Target, the GatB/YqeY domain-containing protein from Paenisporosarcina: MLKEKLKAEFKSAMRNKEVLKKGILTMIISNITTAEKEKGTELTEIEVLAIVQRELKQTKQALVEAEKAERQDNIDYGKEKIAIIESYLPQMMTADEIRALLVENGIGSGTNMGEAMKVIKPLVAGKADNALVSKTVKEVIA
Starting binder, an 84-residue minibinder: MEFDIEDEFDVDQMDLQELVELLERVMDEFKEFLKEHRDPEIRRRAKRAFENIFRRLKRRVDDKFFRELIDFFMEELEEEARRQ

Backbone model:
């Protein structure tokens, strides 16, 4: 479970004095805790994943701004944060893994794009980049 | 001193960042105390006194993760006492 993984990583970061990791995990776990308090019950795995993905998106946006400002220290900082946050996400499916899943579900050359997406989208939800899924489907059905 | 740290925070309203800051401050004071005192009896009494600060905080906290975090700091306090 992602929430328990994040908590375990937080304890590890504290024990190993990993200041940047600790700060990132404090923020993510705080957002989870706040959302649970507002909801009145524990978040689902999908809801926890969404919080982590939102943090990644915001961090990537901050890196873009750091690059525009040409501040090398902020660029390095942003890249390091992204790497840490990505390490907590489930491994995103590769094109090869998506391709294998499409084949397993009977999708191949000549399949309609809409039909293929209806089949594959629920199977890869939260596990794959949407652009990569679309690209891989186009390649497979060609 | 420990009393003031404990009472300066509204434990019921404390967020995760505030809890981490409080626990780290308590641990840092413990480490500083151990650096200045080498008598085994004094060190053992200090360990117990700082453990009691964490136990009192734990009794005031409802959040399961916050309670687990306090337990983590009590384990770190035990390790620190053994190391020095």
């Amino acid at each position: 479970m992602l929430k328990e993984k994040l908590k375990a990583e937080f304890k590890s970061a504290m024990r190993n004095k990993e200041v940047l990791k600790k700060g990132i995990l404090t923020m993510i776990i705080s957002n989870i805790t706040t959302a649970e308090k507002e909801k009145g019950t524990e978040l689902t795995e999908i809801e926890v994943l969404a919080i982590v993905q939102r943090e990644l998106k915001q961090t990537k946006q901050a890196l873009v701004e750091a690059e525009k400002a040409e501040r090398q220290d902020n660029i390095d900082y942003g890249k390091e944060k992204i790497a840490i946050i990505e390490s907590y996400l489930p491994q995103m499916m590769t094109a090869d893994e998506i391709r294998a899943l499409l084949v397993e579900n009977g999708i191949g050359s000549g399949t309609n794009m809409g039909e293929a997406m209806k089949v594959i989208k629920p199977l890869v939800a939260g596990k794959a980049d949407n652009a990569l899924v679309s690209k891989t489907v186009k390649e497979v059905i060609a | 001193m420990e009393f003031d740290i404990e009472d300066e925070f509204d434990v019921d309203q404390m967020d995760l960042q505030e809890l981490v800051e409080l626990l780290e401050r308590v641990m840092d004071e413990f480490k500083e105390f151990l650096k200045e005192h080498r008598d085994p009896e004094i060190r053992r009494r200090a360990k117990r006194a700082f453990e009691n600060i964490f136990r009192r905080l734990k009794r005031r906290v409802d959040d399961k993760f916050f309670r687990e975090l306090i337990d983590f700091f009590m384990e770190e306090l035990e390790e620190e006492a053994r190391r020095q």

The target site is mostly helical. Phe10, Met14 and Ile29 give it a greasy centre, Thr26, Ser30 and Thr33 add small polar patches, and Lys3, Lys7, Lys11, Arg15, Lys17 and Lys22 supply plenty of positive charge. The binder answers with two helices. On helix 1, Leu16 and Gln17 cover the Thr26 side, and Glu24 pairs with Lys22. On helix 3, Phe65, Leu69, Phe72 and Phe73 meet the greasy centre, while Glu76 pairs with Arg15. All the structures here, and every statement about binding, come out of a prediction model; nothing has been measured at the bench.

### Design 1: Glu24Arg

Glu24Arg, on helix 1, is predicted to diminish binding, so the incumbent stays. The old Glu24 forms a salt bridge with the target's Lys22. The model can't place the mutant reliably, so there are no new contacts to read. A likely reason is that arginine puts positive charge opposite a lysine.

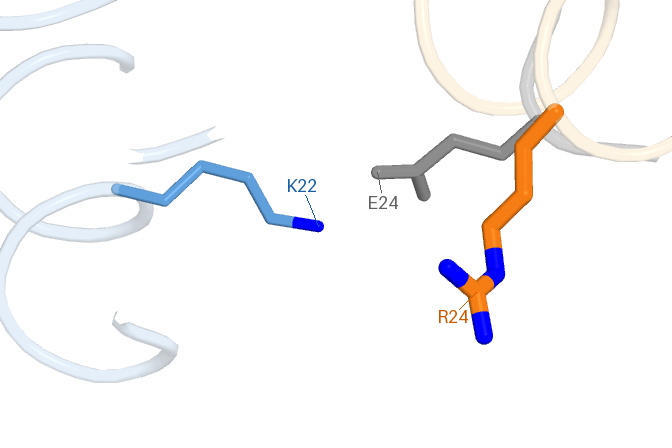
Close-up of Glu24Arg beside the target's Lys22, with the old side chain in gray, the new one in orange and the target in blue. Dashes in these pictures mark polar contacts in a single prediction; the text counts only contacts that most of the models share.

### Design 2: Phe65Gln/Phe72Leu/Phe73Trp

Phe65Gln/Phe72Leu/Phe73Trp, all on helix 3, is predicted to diminish binding, and the incumbent stays. Phe65 covers the target's Lys7, Phe10 and Ile29, Phe72 covers Lys11, Met14 and Arg15, and Phe73 touches Met14. Again the mutant's placement is unreliable. Polar glutamine may suit Phe65's greasy spot poorly, but the three mutations can't be separated.

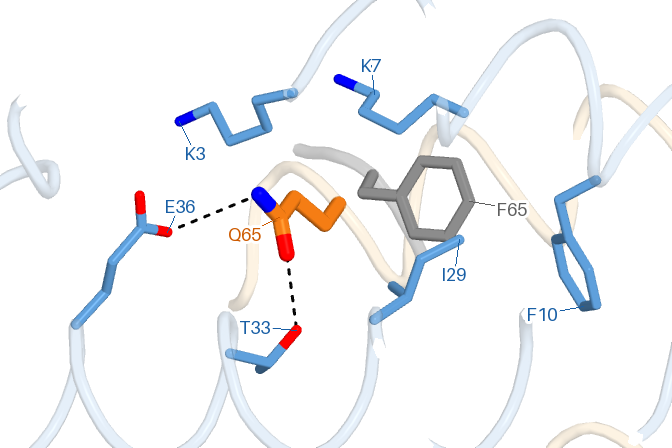
Close-up of Phe65Gln with the target's Lys3, Lys7, Phe10, Ile29, Thr33 and Glu36.

### Design 3: Leu16Tyr

Leu16Tyr, on helix 1, is predicted to boost binding and becomes the new incumbent. Leu16 touches the target's Thr26, Ile29 and Ser30; Tyr16 keeps the last two, while the binder's Val20 picks up Thr26. Phe65 trades Phe10 for Lys3 and Thr33, Leu69 lets go of Met14, and the binder's Lys31 is no longer crowded against the like-charged Lys17. Tyrosine's larger aromatic surface may help, though the contacts only partly explain the gain.

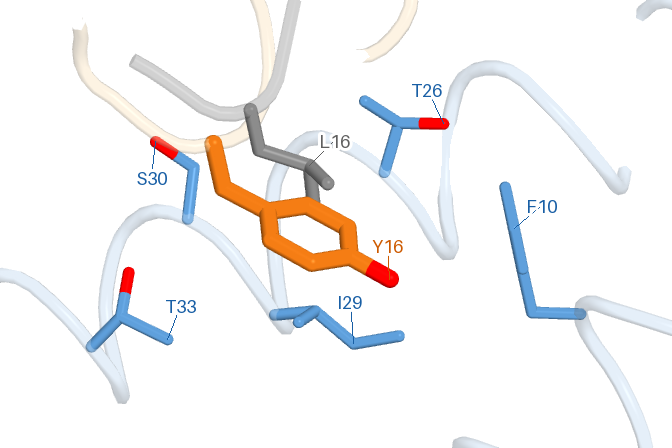
Close-up of Leu16Tyr with the target's Phe10, Thr26, Ile29, Ser30 and Thr33.

### Design 4: Glu24Asp/Phe73Tyr/Glu79Tyr

Glu24Asp/Phe73Tyr/Glu79Tyr is predicted to boost binding by a large margin, and it replaces the incumbent. Asp24 keeps the salt bridge to the target's Lys22 but gives up Met14. On helix 3, Tyr73 stays on Met14 and adds a hydrogen bond to Lys22, and Tyr79 covers Arg15, where Glu79 had no steady contact. Elsewhere, Glu75 loses its salt bridge to Arg15. The tyrosines' mix of aromatic surface and polarity plausibly suits this site, but no single mutation can claim the credit.

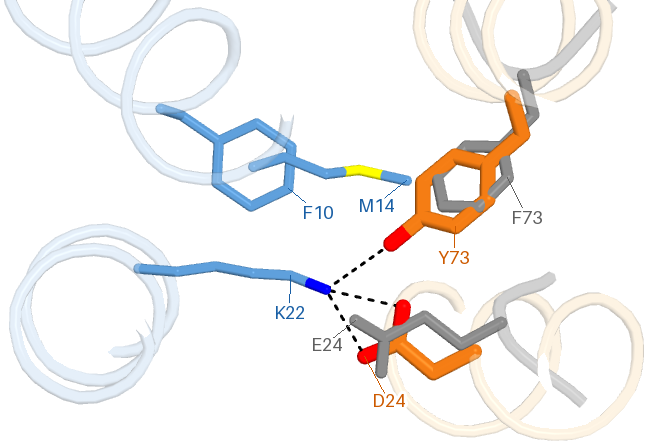
Close-up of Phe73Tyr and Glu24Asp with the target's Phe10, Met14 and Lys22.

### Design 5: Phe72Val/Glu76Tyr/Arg83Lys

Phe72Val/Glu76Tyr/Arg83Lys, on helix 3, is predicted to diminish binding severely, so the incumbent holds. Before the change, Phe72 covers the target's Lys11 and Met14, Glu76 touches Met14 and pairs with Arg15, and Arg83 sits near the like-charged Lys17. The model offers no dependable placement afterwards, so the contacts can't say which mutation does the damage.

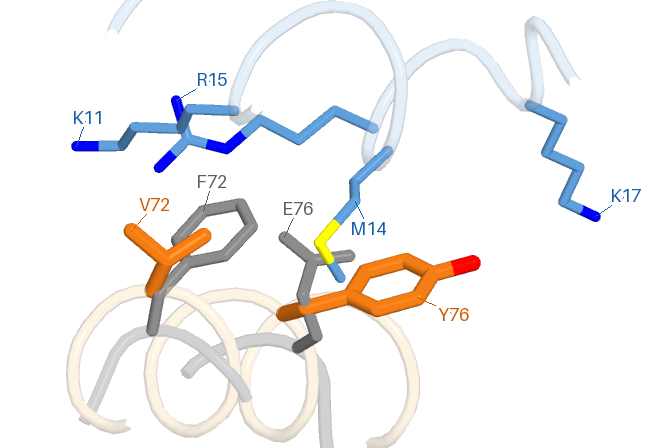
Close-up of Phe72Val and Glu76Tyr with the target's Lys11, Met14, Arg15 and Lys17.

### Design 6: Asp15Thr/Lys31Arg/Glu76Gln

Asp15Thr/Lys31Arg/Glu76Gln is predicted to leave binding essentially unchanged, and the incumbent is kept. Thr15, in a loop, grazes the target's Ser30 and Thr34 just as Asp15 does, and Arg31 is as badly matched to Lys17 as Lys31 is. Gln76 keeps Met14 but loses the salt bridge to Arg15. Phe72 now reaches Arg15, which may offset part of that loss.

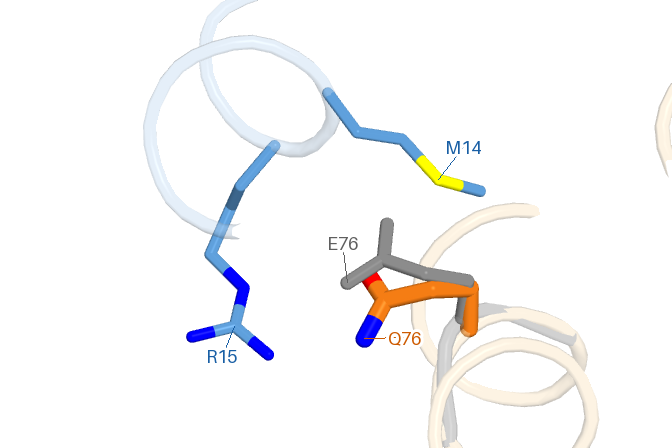
Close-up of Glu76Gln with the target's Met14 and Arg15.

### Design 7: Met14Ser

Met14Ser, in a binder loop, is predicted to diminish binding severely, and the incumbent stays. Neither side chain has a steady contact with the target, yet the whole pose shifts. Tyr16 loses the target's Thr26 and Ile29, and Glu80 loses its salt bridge to Lys17; new touches on Thr33, Ser30 and Phe10 don't compensate. Swapping a large greasy residue for a small polar one may unsettle the binder itself, but the contacts don't show this.

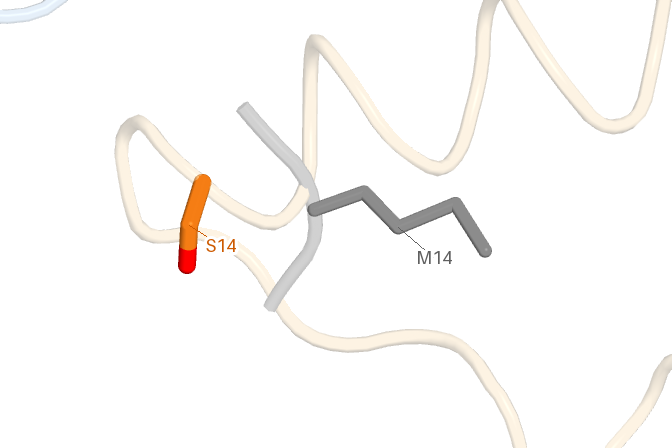
Close-up of Met14Ser, with the old binder laid onto the new pose and no target residue close enough to be drawn.

### Design 8: Asp24Glu/Phe65Asn/Glu80Gln

Asp24Glu/Phe65Asn/Glu80Gln is predicted to diminish binding, so the incumbent stays. Glu24 preserves the salt bridge to the target's Lys22. Asn65 hydrogen-bonds to Lys3, Lys7 and Glu36 and still touches Thr33, but it no longer covers Ile29. Gln80 loses the salt bridge to Lys17, and Tyr73 loses its hydrogen bond to Lys22. Asparagine is probably too small and polar to replace Phe65's greasy surface, though the changes come as a set.

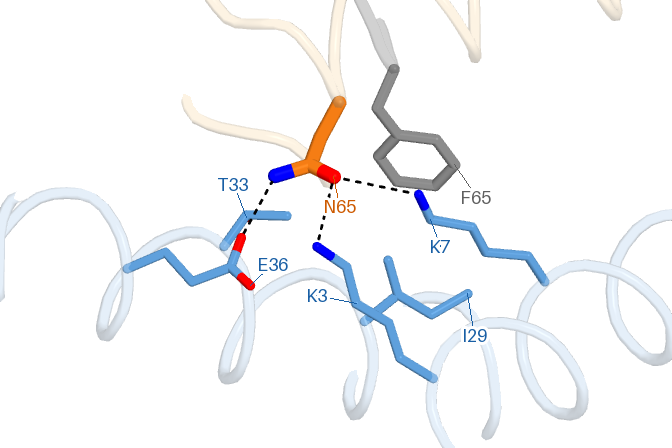
Close-up of Phe65Asn with the target's Lys3, Lys7, Ile29, Thr33 and Glu36.

### Design 9: Val20Ile/Phe66Asn/Phe72Tyr

Val20Ile/Phe66Asn/Phe72Tyr is predicted to diminish binding severely, and the incumbent remains. Ile20 touches the target's Phe10 and Thr26 exactly as Val20 does. Phe66 covers Thr33, whereas Asn66 has no steady contact. Tyr72 swaps Met14 for Phe10 and keeps Lys11. Losing Phe66's large nonpolar surface is a plausible contributor, but this design can't isolate it.

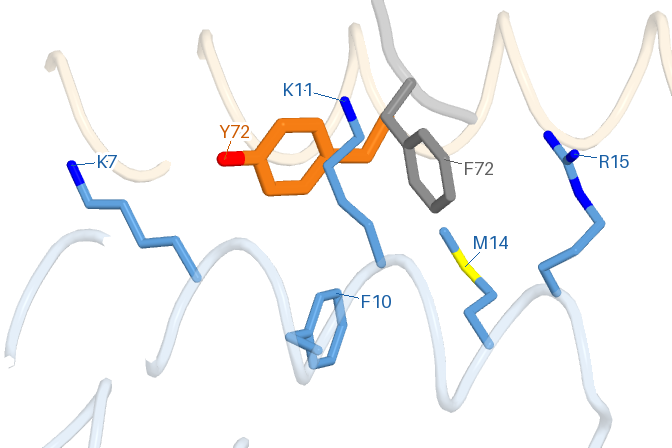
Close-up of Phe72Tyr with the target's Lys7, Phe10, Lys11, Met14 and Arg15.

### Design 10: Phe65Glu/Phe72Met/Glu76Lys

Phe65Glu/Phe72Met/Glu76Lys is predicted to diminish binding severely, leaving the incumbent in place. The binder settles in a different pose. Glu65 now pairs with the target's Lys22, Met72 covers Leu20, Gly23, Ile24 and Met27, and Lys76 touches Met27 and hydrogen-bonds to Asn31. In the old pose, Lys76 would face Arg15 with like charge, which may help push the binder away.

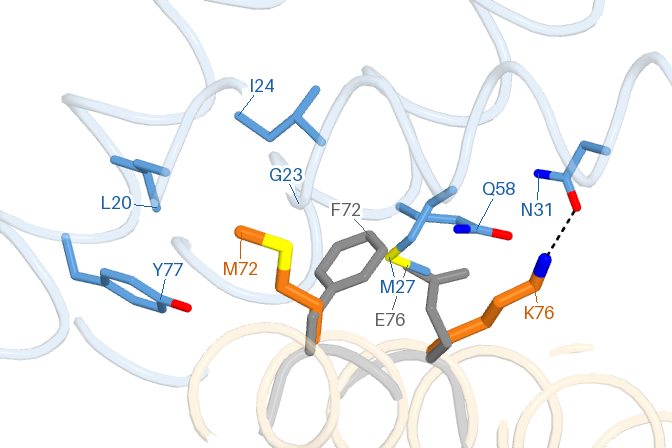
Close-up of Phe72Met and Glu76Lys, with the old binder laid onto the new pose and the target's Leu20, Gly23, Ile24, Met27, Asn31, Gln58 and Tyr77.

### Design 11: Gln17Pro

Gln17Pro, near the start of helix 1, is predicted to diminish binding, so the incumbent stays. Gln17 touches only the target's Thr26; Pro17 touches Thr26, Met27 and Ser30. More contact here does not mean a better design. Phe66 lets go of Thr33, and Glu80 loses its salt bridge to Lys17. Proline's rigid backbone may disturb the helix.

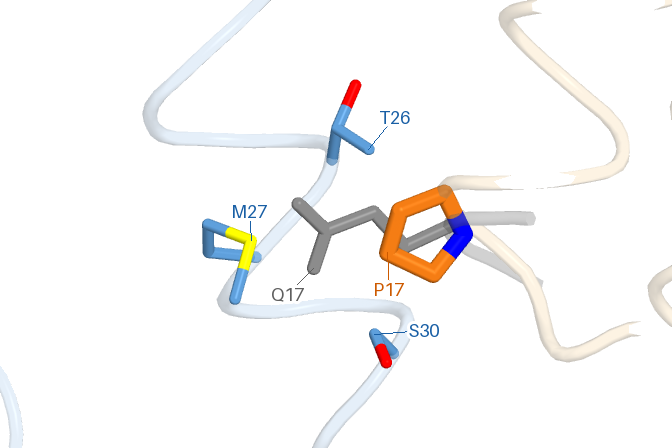
Close-up of Gln17Pro with the target's Thr26, Met27 and Ser30.

### Design 12: Phe65Ala/Tyr73Gly/Glu80Gln

Phe65Ala/Tyr73Gly/Glu80Gln is predicted to diminish binding severely, and the incumbent stays. Ala65 keeps the target's Thr33 but loses Lys7 and Ile29. Gly73 gives up both Met14 and the hydrogen bond to Lys22, and Gln80 drops Lys17. The binder's Asp28 and Asp63 gain salt bridges to Lys17 and Lys37, evidently not enough. Losing two aromatic side chains at once is the likeliest problem.

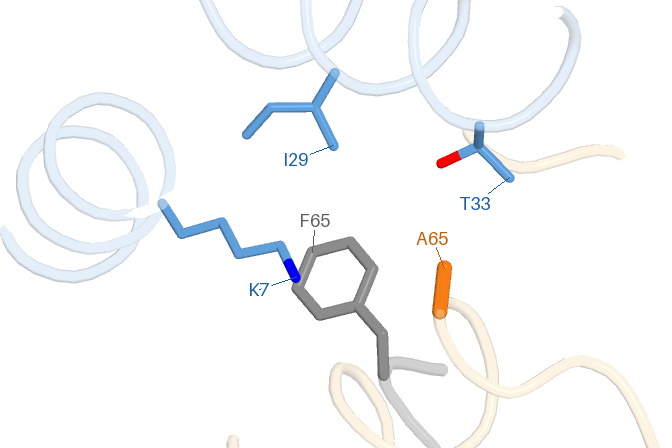
Close-up of Phe65Ala with the target's Lys7, Ile29 and Thr33.

### Design 13: Phe65Tyr/Phe72Leu/Arg83Asn

Phe65Tyr/Phe72Leu/Arg83Asn is predicted to make next to no difference, so the incumbent is retained. Tyr65 gives up the target's Ile29 but hydrogen-bonds to Lys3 and Glu36. Leu72 keeps Lys11 and Met14 and adds Phe10, while Asn83 removes a like-charge clash with Lys17. The replacements at 65 and 72 remain fairly large, which may be why the exchange balances out.

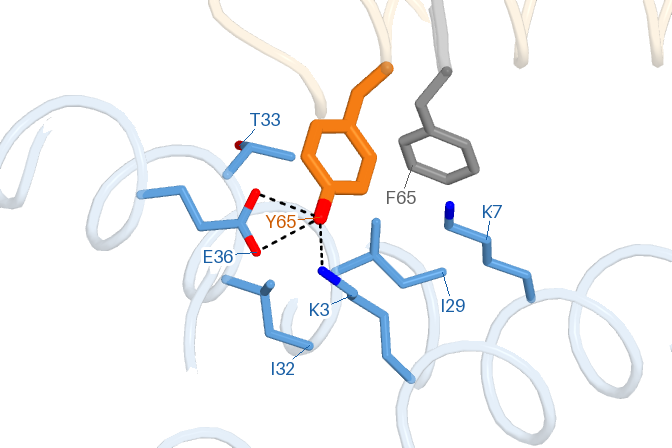
Close-up of Phe65Tyr with the target's Lys3, Lys7, Ile29, Ile32, Thr33 and Glu36.

### Design 14: Phe66Asp

Phe66Asp, on helix 3, is predicted to diminish binding severely, and the incumbent stays. Phe66 covers the target's Thr33; Asp66 merely grazes Lys37. This is a single mutation, so the loss belongs to it. A small charged group probably can't stand in for a large nonpolar ring, even with a lysine nearby.

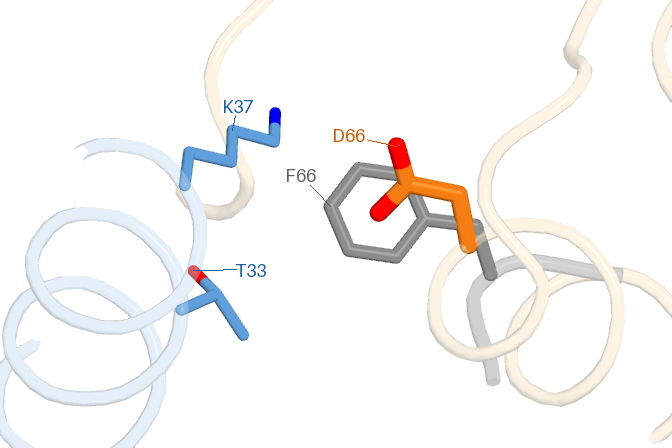
Close-up of Phe66Asp with the target's Thr33 and Lys37.

### Design 15: Glu18Gln/Lys31Glu/Phe72Asp

Glu18Gln/Lys31Glu/Phe72Asp is predicted to boost binding and becomes the incumbent. Position 18 has no steady target contact before or after. Glu31 turns a like-charge clash with the target's Lys17 into a salt bridge. Asp72 gives up Met14 but pairs with Lys11, as does the binder's Glu75. Added negative charge facing lysines is the likely benefit, though the mutations aren't tested separately.

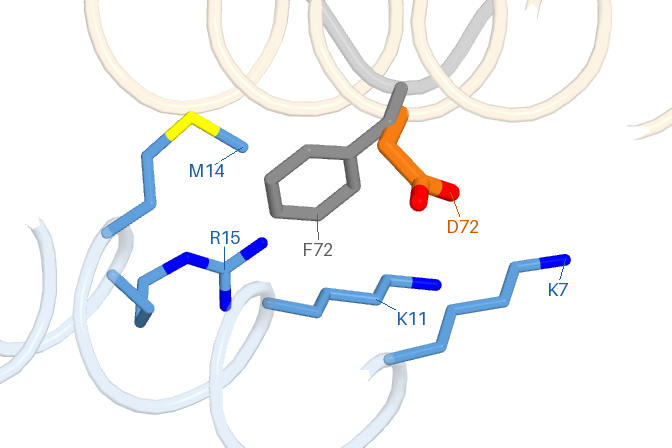
Close-up of Phe72Asp with the target's Lys7, Lys11, Met14 and Arg15.

### Design 16: Phe65Met/Glu76Gln/Glu80Ala

Phe65Met/Glu76Gln/Glu80Ala is predicted to leave binding about where it was, so the incumbent stays. Met65 keeps the target's Lys3, Lys7 and Thr33 but loses Ile29. Gln76 holds Met14 and replaces the Arg15 salt bridge with a hydrogen bond, while Ala80 abandons Lys17. Methionine is also sizeable and nonpolar, which may soften the change.

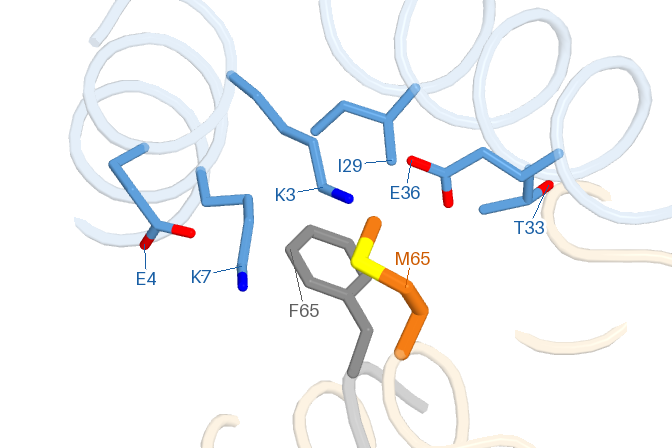
Close-up of Phe65Met with the target's Lys3, Glu4, Lys7, Ile29, Thr33 and Glu36.

### Design 17: Phe65Tyr/Tyr73Phe/Glu75Asn

Phe65Tyr/Tyr73Phe/Glu75Asn is predicted to diminish binding severely, and the incumbent stays. Tyr65 gains hydrogen bonds to the target's Lys3 and Glu36 but loses Ile29. Phe73 keeps Met14 yet loses Phe10 and the hydrogen bond to Lys22. Asn75 drops the salt bridge to Lys11, and Asp72 loses its own. Fewer polar and charged links to the lysines may explain the fall.

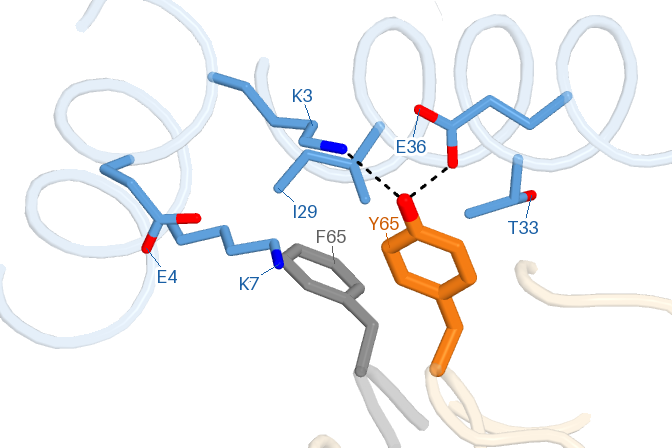
Close-up of Phe65Tyr with the target's Lys3, Glu4, Lys7, Ile29, Thr33 and Glu36.

### Design 18: Gln17Pro/Met27Leu/Phe66Pro

Gln17Pro/Met27Leu/Phe66Pro is predicted to diminish binding, so the incumbent stays. Pro17 keeps the target's Thr26 and adds Ser30, and position 27 has no steady contact either way. Pro66 loses Thr33, Phe65 loses Ile29, and Glu80 loses Lys17. Two prolines placed in helices may well disturb them.

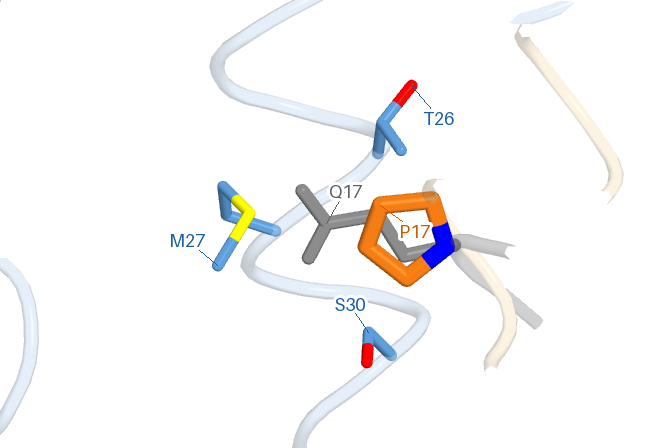
Close-up of Gln17Pro with the target's Thr26, Met27 and Ser30.

### Design 19: Asp15Lys/Glu75Gln/Glu76Lys

Asp15Lys/Glu75Gln/Glu76Lys is predicted to diminish binding, and the incumbent stays. Lys15 only grazes the target's Ser30 and Thr34. Gln75 replaces the Lys11 salt bridge with a hydrogen bond. Lys76 keeps Met14, hydrogen-bonding to its backbone, but loses the salt bridge to Arg15, and Tyr79 loses Arg15 too. Trading negative charge for positive beside Lys11 and Arg15 is the probable cost.

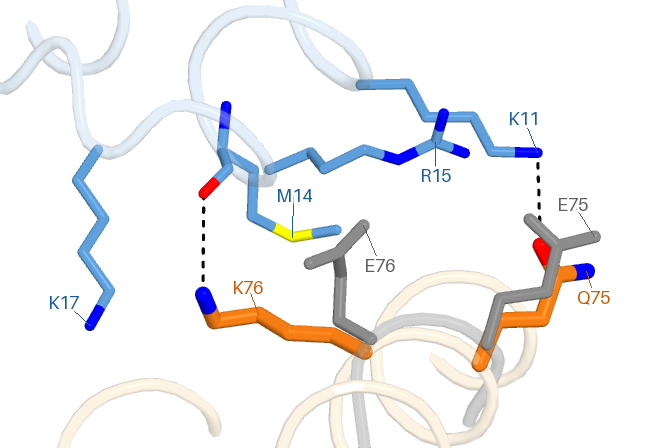
Close-up of Glu76Lys and Glu75Gln with the target's Lys11, Met14, Arg15 and Lys17.

### The best design

The overall best is Design 15, predicted to bind far better than the start. It carries Leu16Tyr, Glu18Gln, Glu24Asp, Lys31Glu, Phe72Asp, Phe73Tyr and Glu79Tyr.

Final sequence: MEFDIEDEFDVDQMDYQQLVELLDRVMDEFEEFLKEHRDPEIRRRAKRAFENIFRRLKRRVDDKFFRELIDDYMEELEYEARRQ

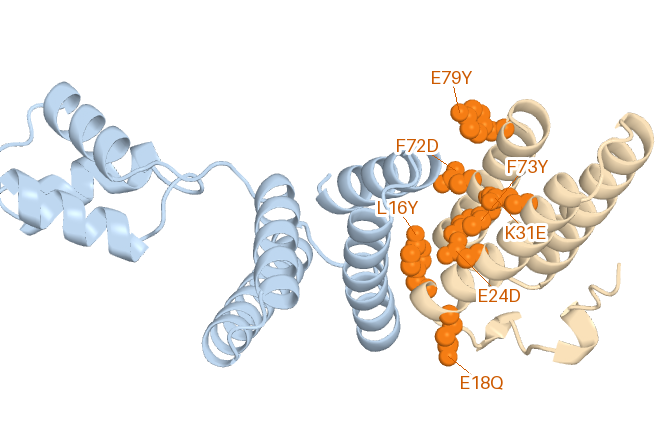
The whole final complex, with the target in pale blue, the binder in pale orange and the side chains that differ from the start as orange spheres.

### What this target wants from a binder

The predictions favor greasy or aromatic contact ringed by negative charge. On helix 1, tyrosine at 16 is favored over leucine, and glutamine at 17 over proline. Position 24 wants an acid facing Lys22: arginine there does harm on its own. Glutamate at 31 looks sensible opposite Lys17, though it is only tested in company.

On helix 3, keep phenylalanine at 66, since aspartate alone costs a great deal. Position 65 seems to want a large side chain: methionine and tyrosine each appear in a neutral design, though tyrosine also appears in a poor one, and every set with a smaller, more polar or charged replacement loses. Tyrosine at 73 and 79 arrives with the largest single gain, but its share is unknown. Aspartate at 72 comes with a gain, while other residues there give mixed results.

Acids at 75 and 76 suit Lys11 and Arg15. Glutamine at 76 is tolerated in two neutral sets, whereas lysine appears only in losing ones. Glutamate at 80 pairs with Lys17 but may be dispensable, as alanine sits in a neutral set. Finally, leave the binder's Met14 alone: it has no steady target contact, yet changing it to serine is predicted to be very costly.